Side-chain swaps in a minibinder against a PRC-barrel protein

A protein surface made of β-strands poses a particular chemical problem. Its backbone amides and carbonyls need hydrogen-bond partners once water is displaced, while its side chains mix hydrocarbon with charge over short distances. The target here, a PRC-barrel domain-containing protein from Dictyobacter, offers such a site to an 87-residue minibinder. Every structure and outcome below comes from a predictive model, and no binding was measured.

Target sequence: MTIDLGKKVGMVEDFYLDPQSSNVIGFVIKNGLFSHHALLLSSIQGIGQDALTLTKEDALIKEQDNPALSSAFKGKDILSYRVLSEGGTVVGTLGNVLFNVALPQAIQVTGYELSGGLRQRISNQYPTFTAQQIIRYGQDVLVVPDAVATELMK

Starting binder: MRRYYVEFEIPGDVPLPPGSILYLVWRGGRIPLTARYDRETRILTFYIRRRRDDDDEREKVRRAINLVARIARAQGIDFRVRIEYRD

Modelled complex:
């Protein structure tokens, strides 16, 4: 039995995040060497083996044509952010992000892992925090409560 | 043309029976690991590509497993771990 995925129209390059809901609202799609489009999460039919499936070829849109995407945070930017405490202490820099996919139309960031230096790589003990522990996403920082920052720095 | 797809770099297919939650770990623009939690059996299964024999990739997978497990525990999820290797 062969499953026909249809025509390939691009590759996922990045994601769009709504910081208030922690929802992934779409993906950055590379569909040429210097050509990028956006794909709204609502336009995805399913998540299969190595693919996001679509029913419409024109599901790929331009970011500037969608206000939510234009104002969203991008994963590449977020994953370079520093983490600060409310009191202003630098805790670290983001490394990995965890998504939860409970339904085909619900992808949320559930937590982040800090990047680390040699000590963390040897011990494999990278600090983590949940999306619920974030006070706010700033322009180039994530802010967490002082108690969370203390725990992350142990 | 009736069907279209976008390539998405994740390890193999992951079954998604009713009541399951799929976790995806994003690292550097790719997904090196997926995990599935089955609420009825309380088993958290990690799906790992078999054909990677690289110390850097093994460290990245181990790190991703720890991230998923730590977040699941923070969410109050009680689970047993299973690891499945995929190609």

The starting binder lays its first two strands against target strands and rests its helix alongside. Each mutant is made from the running best, initially this design, and compared with it. All swaps are in the binder.

1. V68→W and R70→M alter the helix. V68 grazes target L98, while R70 lies on target T128 and hydrogen-bonds to the backbone of Y126. The mutant ranks far lower, and the model cannot place it confidently. Tryptophan may be too bulky, and methionine cannot supply arginine's hydrogen bond, but the two effects cannot be separated.

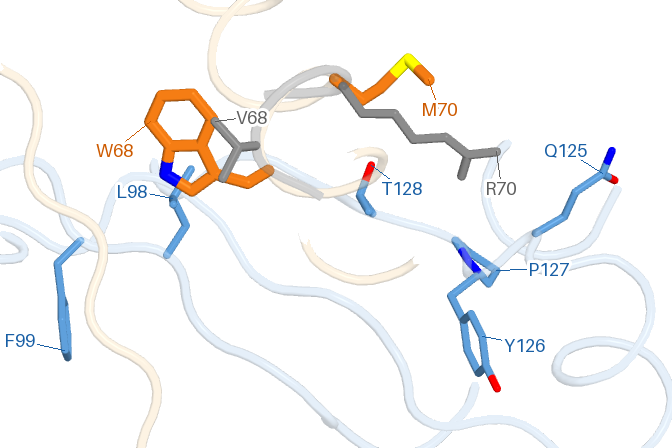
V68→W and R70→M overlaid on the earlier pose near target L98, Y126 and T128, with old side chains gray, new ones orange and target residues blue. Dashes in these pictures mark polar contacts in a single prediction; the description keeps to bonds found in a majority of the models.

2. Y4→F, E7→V and R63→E come together. In the first strand, Y4 rests against target K7, V9 and L54 through E57. E7, just beyond it, forms a salt bridge with target K8, as R63 in the helix does with target E113. By the score the mutant is far inferior, with no dependable pose. Both ion pairs are forfeited, and a glutamate facing E113 would plausibly be repelled.

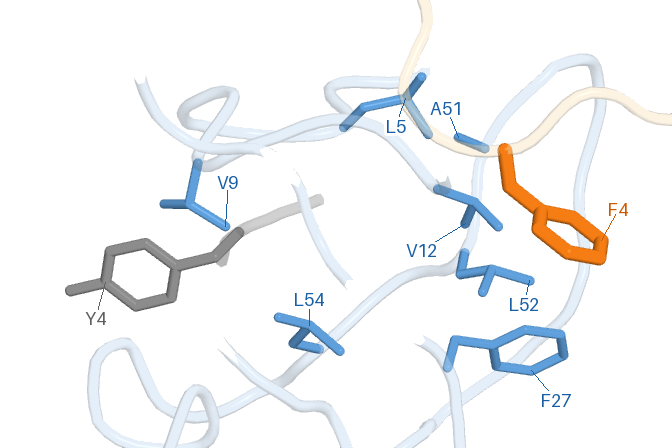
Y4→F overlaid on the earlier pose, with target V9, L52 and L54.

3. F8→W enlarges a loop residue lying on target V12, A51 and L52, and R63→M neutralizes the partner of target E113. This pair ranks much lower. W8 keeps the old contacts and reaches target F27, but M63 retains only target Y126, losing the salt bridge and a hydrogen bond to the L114 backbone. The lost charge pairing may outweigh the added packing, or the larger ring may itself fit poorly.

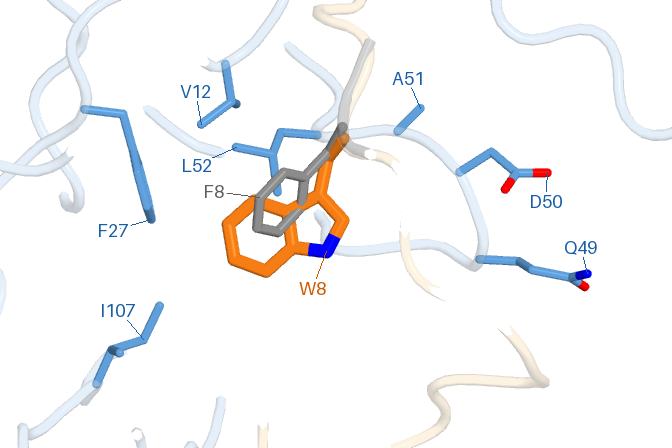
F8→W with target V12, F27, A51 and L52.

4. E7→R reverses the charge beside target K8, Y23→L replaces a second-strand ring lying on target L98, and R62→M changes a helix residue that skims target N124. The result is markedly inferior by the score, and its placement is uncertain. Repulsion between the new arginine and the target lysine is one likely contributor.

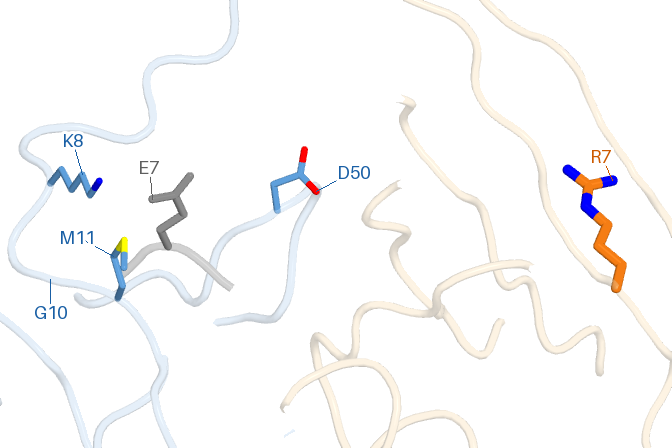
E7→R overlaid on the earlier pose, with target K8, M11 and D50.

5. I10→S changes a loop residue in faint contact with target I47, G48 and D50. L22→Q changes a second-strand residue that packs against target V101 and pairs with its backbone. The mutant ranks lower. S10 has no persistent contact, while Q22 keeps both interactions. The contacts explain little, though losing two hydrophobic side chains could matter to the fold as well as the interface.

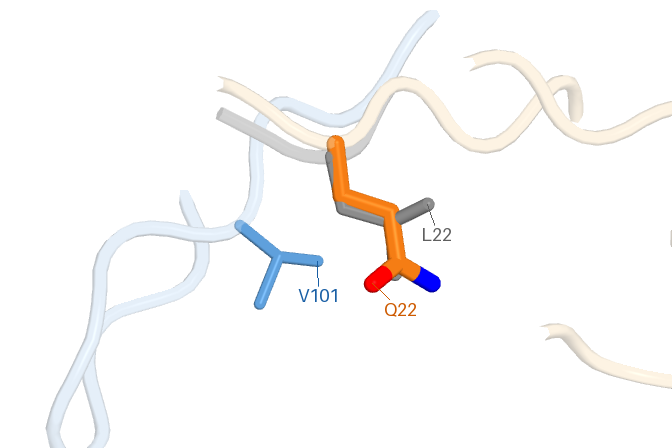
L22→Q beside target V101.

6. R2→L and Q75→D alter residues that only brush target T55 and T110, respectively, while I71→T alters a helix residue seated on target L98, T110, G111 and T130. Ranking far lower, this mutant has no reliable pose. Threonine is smaller and more polar than isoleucine and would probably cover that patch less well, although it is not tested alone.

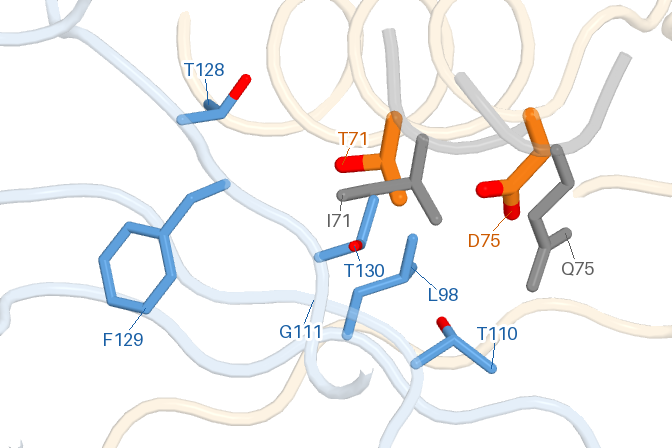
I71→T and Q75→D with target L98, T110, G111 and T130.

7. Y4→I removes the ring beside target V9 and L54, E59→D shortens a helix residue just reaching target R121 and Y126, and R63→D puts an acid opposite target E113. The score judges the mutant far inferior, and no convincing complex emerges. Glutamate, methionine and aspartate at position 63 have each accompanied a large loss, which suggests that E113 favors a positive partner.

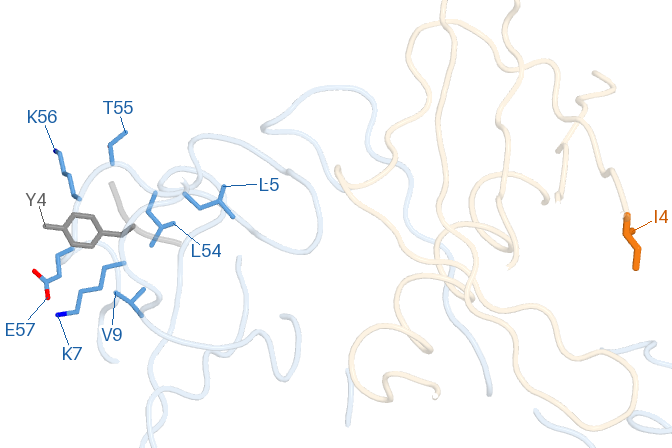
Y4→I overlaid on the earlier pose, with target K7, V9, L54 and E57.

8. R2→P, F8→D and D13→S all fall in loops. R2 grazes target T55, F8 covers target V12, A51 and L52, and D13 touches target Q49. The mutant ranks higher and becomes the running best, carrying all three swaps forward. P2 makes no lasting contact, and S13 stays on Q49. D8 gives up L52 but packs on target D50 and gains a hydrogen bond to the A51 backbone. In the helix, N66 now bonds to the target Y126 backbone, while R63 and R70 lose their bonds to target backbone. The new polar contacts may help, but no single swap can be credited.

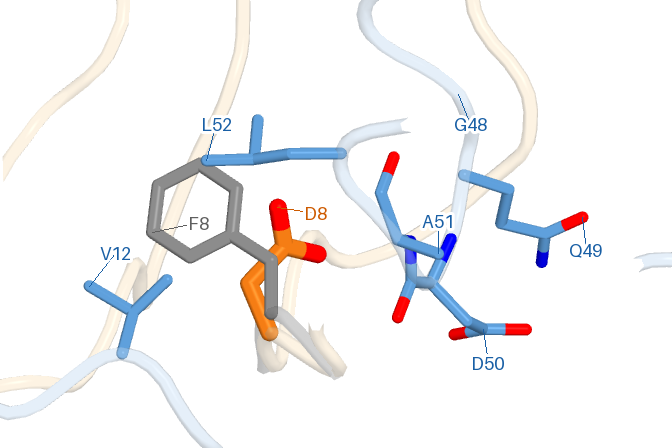
F8→D with target V12, D50, A51 and L52.

9. Y5→F removes a hydroxyl from a first-strand residue touching target L5 through K8, A51 and T53. I10→Q sits at the fringe of target I47 through D50, and V25→N changes a second-strand residue against target N96. The mutant falls far lower in rank, without a trustworthy pose. Asparagine favors β-structure less than valine does and might weaken the second strand.

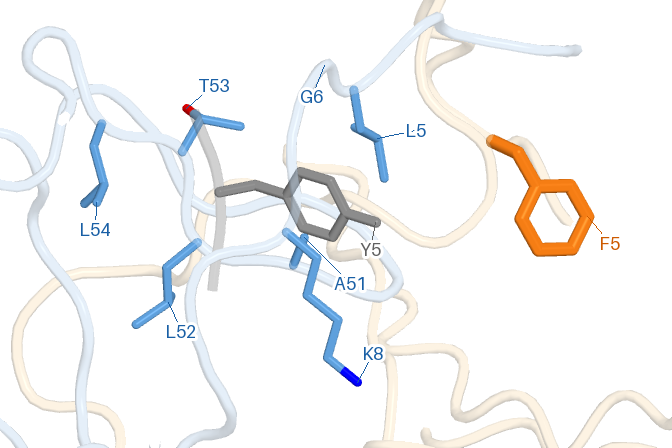
Y5→F overlaid on the earlier pose, with target L5, K8, A51 and T53.

10. I10→N again alters the residue skimming target I47 through D50, and R27→Y replaces a loop residue lying on target N96. By the score, this combination is greatly inferior. Y27 still touches N96, but N10 has no stable contact, and D8 loses its packing on target V12 and A51 along with its bond to the A51 backbone. A disturbed loop around positions 8 to 10 is a possible cause.

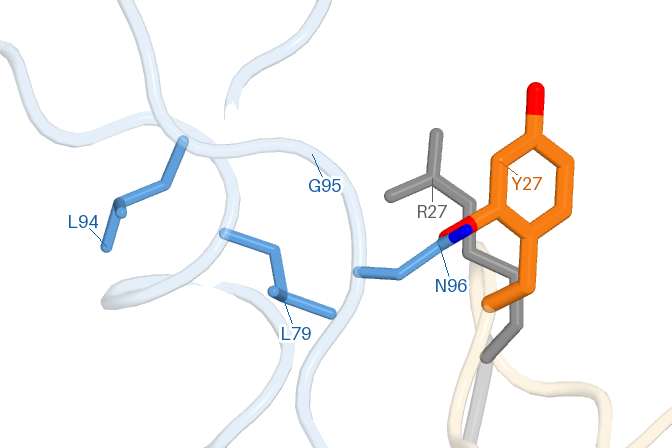
R27→Y with target L79, G95 and N96.

11. I10→L reshapes the same lightly engaged side chain, and L67→W enlarges a helix residue nestled against target N96, V97, L98, Y112, E113 and T128. The mutant ranks far lower. L10 brushes target Q49 and L52, and W67 adds target G111. However, Y23 loses target L98 and N100, and R63 no longer packs on target E113. The indole may crowd its neighbors. Since all four mutants replacing I10 rank lower, that swap is also suspect.

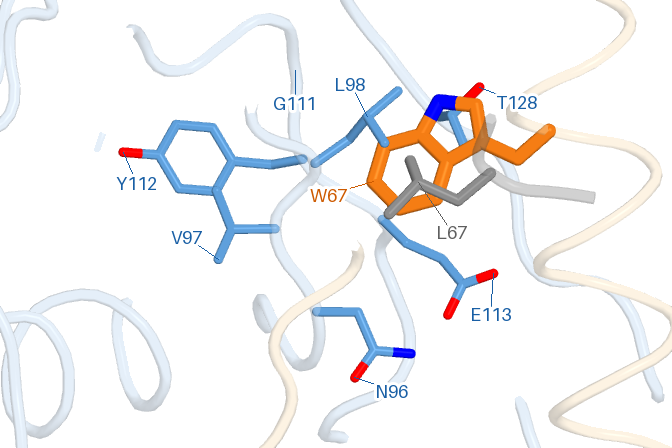
L67→W with target N96, L98, G111 and E113.

12. Y23→V shrinks the ring covering target L98 and N100, and G29→H adds a side chain to a loop that grazes target V12 and E13. This design is far inferior by the score, and its binding mode is unresolved. Like leucine earlier, valine may cover less than tyrosine does. The loop may also need glycine's flexibility.

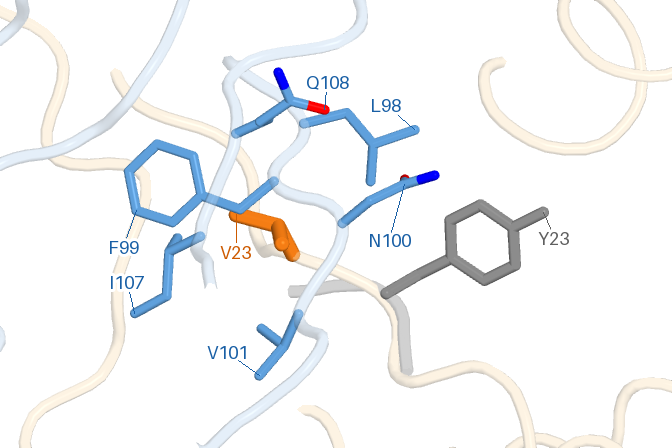
Y23→V overlaid on the earlier pose, with target L98 and N100.

13. Y4→V replaces the ring against target K7, V9, K56 and E57, and E9→D shortens a loop residue with no regular target contact. Superior by the score, the mutant becomes the running best, with both swaps retained. The pose shifts: V4 pairs with the backbone of target V9 and G10 and packs among V9, G10, M11, I29, L52 and L54. Binder R3 and Y5 lose their backbone bonds to target K7, while L24 gains target I47 and I31 gains target Q49. D9 remains uninvolved. A compact, strand-favoring valine plausibly suits this hydrophobic pocket, though E9→D may contribute. The earlier phenylalanine and isoleucine at position 4 came with an acid at 63, so they offer no clean comparison.

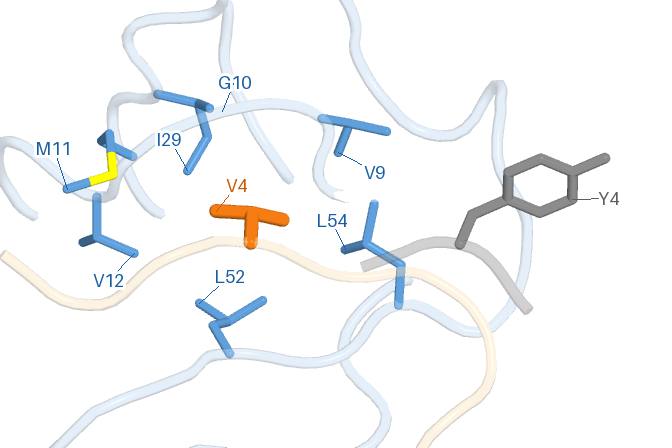
Y4→V with the old binder overlaid on the new pose, among target V9, M11, I29, L52 and L54.

14. I21→D and L24→I alter the second strand. I21 has marginal contact with target N100, whereas L24 packs on target I47, F99 and V101 and pairs with the F99 backbone. The mutant ranks much lower and cannot be placed with confidence. Aspartate may destabilize the strand, or isoleucine's branching near the backbone may spoil the fit.

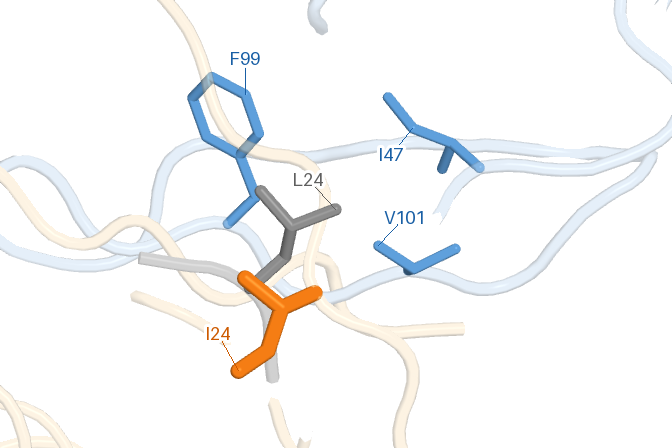
L24→I overlaid on the earlier pose, with target I47, F99 and V101.

15. I21→T changes the residue grazing target N100, E59→K reverses the charge of one now hydrogen-bonded to target N124, and L67→M replaces the leucine against target N96 through L98, Y112 and T128. The score finds the mutant far inferior, and no secure pose is predicted. Methionine, like tryptophan, may fit less neatly than leucine, but the other swaps could equally be responsible.

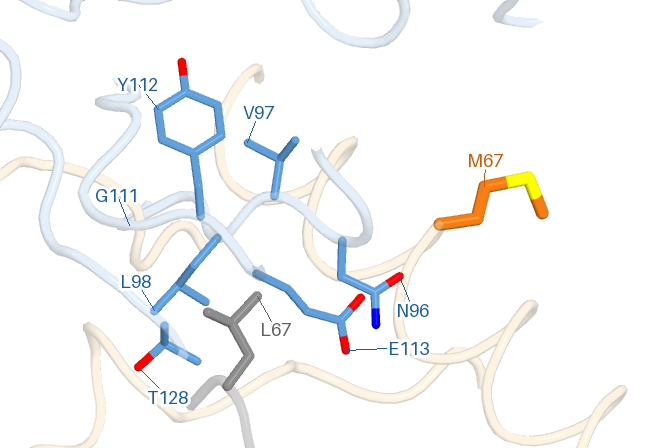
L67→M overlaid on the earlier pose, with target V97, L98, Y112 and T128.

The overall best is mutant 13, which carries R2→P, Y4→V, F8→D, E9→D and D13→S. It ranks far higher than the start, and its interface is predicted with confidence.

Final binder: MPRVYVEDDIPGSVPLPPGSILYLVWRGGRIPLTARYDRETRILTFYIRRRRDDDDEREKVRRAINLVARIARAQGIDFRVRIEYRD

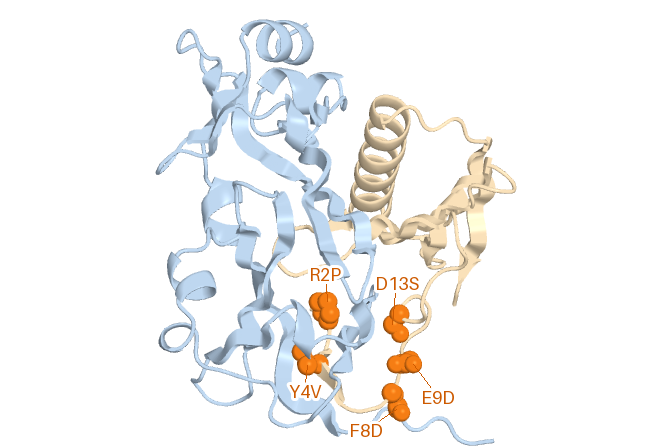
The final complex, with the target pale blue, the binder pale orange and side chains that differ from the start as orange spheres.

The predictions favor backbone pairing by two binder strands, supported by closely fitted side chains. The first strand has in effect slid by two residues: V4 fills the pocket first held by V6, and P2 takes the original place of F8 at target V12 and A51. That pocket, lined by target I29, L52 and L54, appears to want a compact hydrophobic residue. The second strand pairs with target V97, F99 and V101. It favors leucines at 22 and 24, tyrosine at 23 over target L98, and W26 spread across target V12 through F15, F27 and F99.

On the helix, the predictions favor aliphatic L67 and I71 around target L98, a positive R63 opposite target E113, and hydrogen-bonding residues at 59, 62 and 66 toward target N124 and Y126. They argue against an acid facing E113, extra bulk at 67, polar replacements for hydrophobic strand and helix residues, and changes to I10. Because every mutant combines swaps, each of these preferences remains an inference.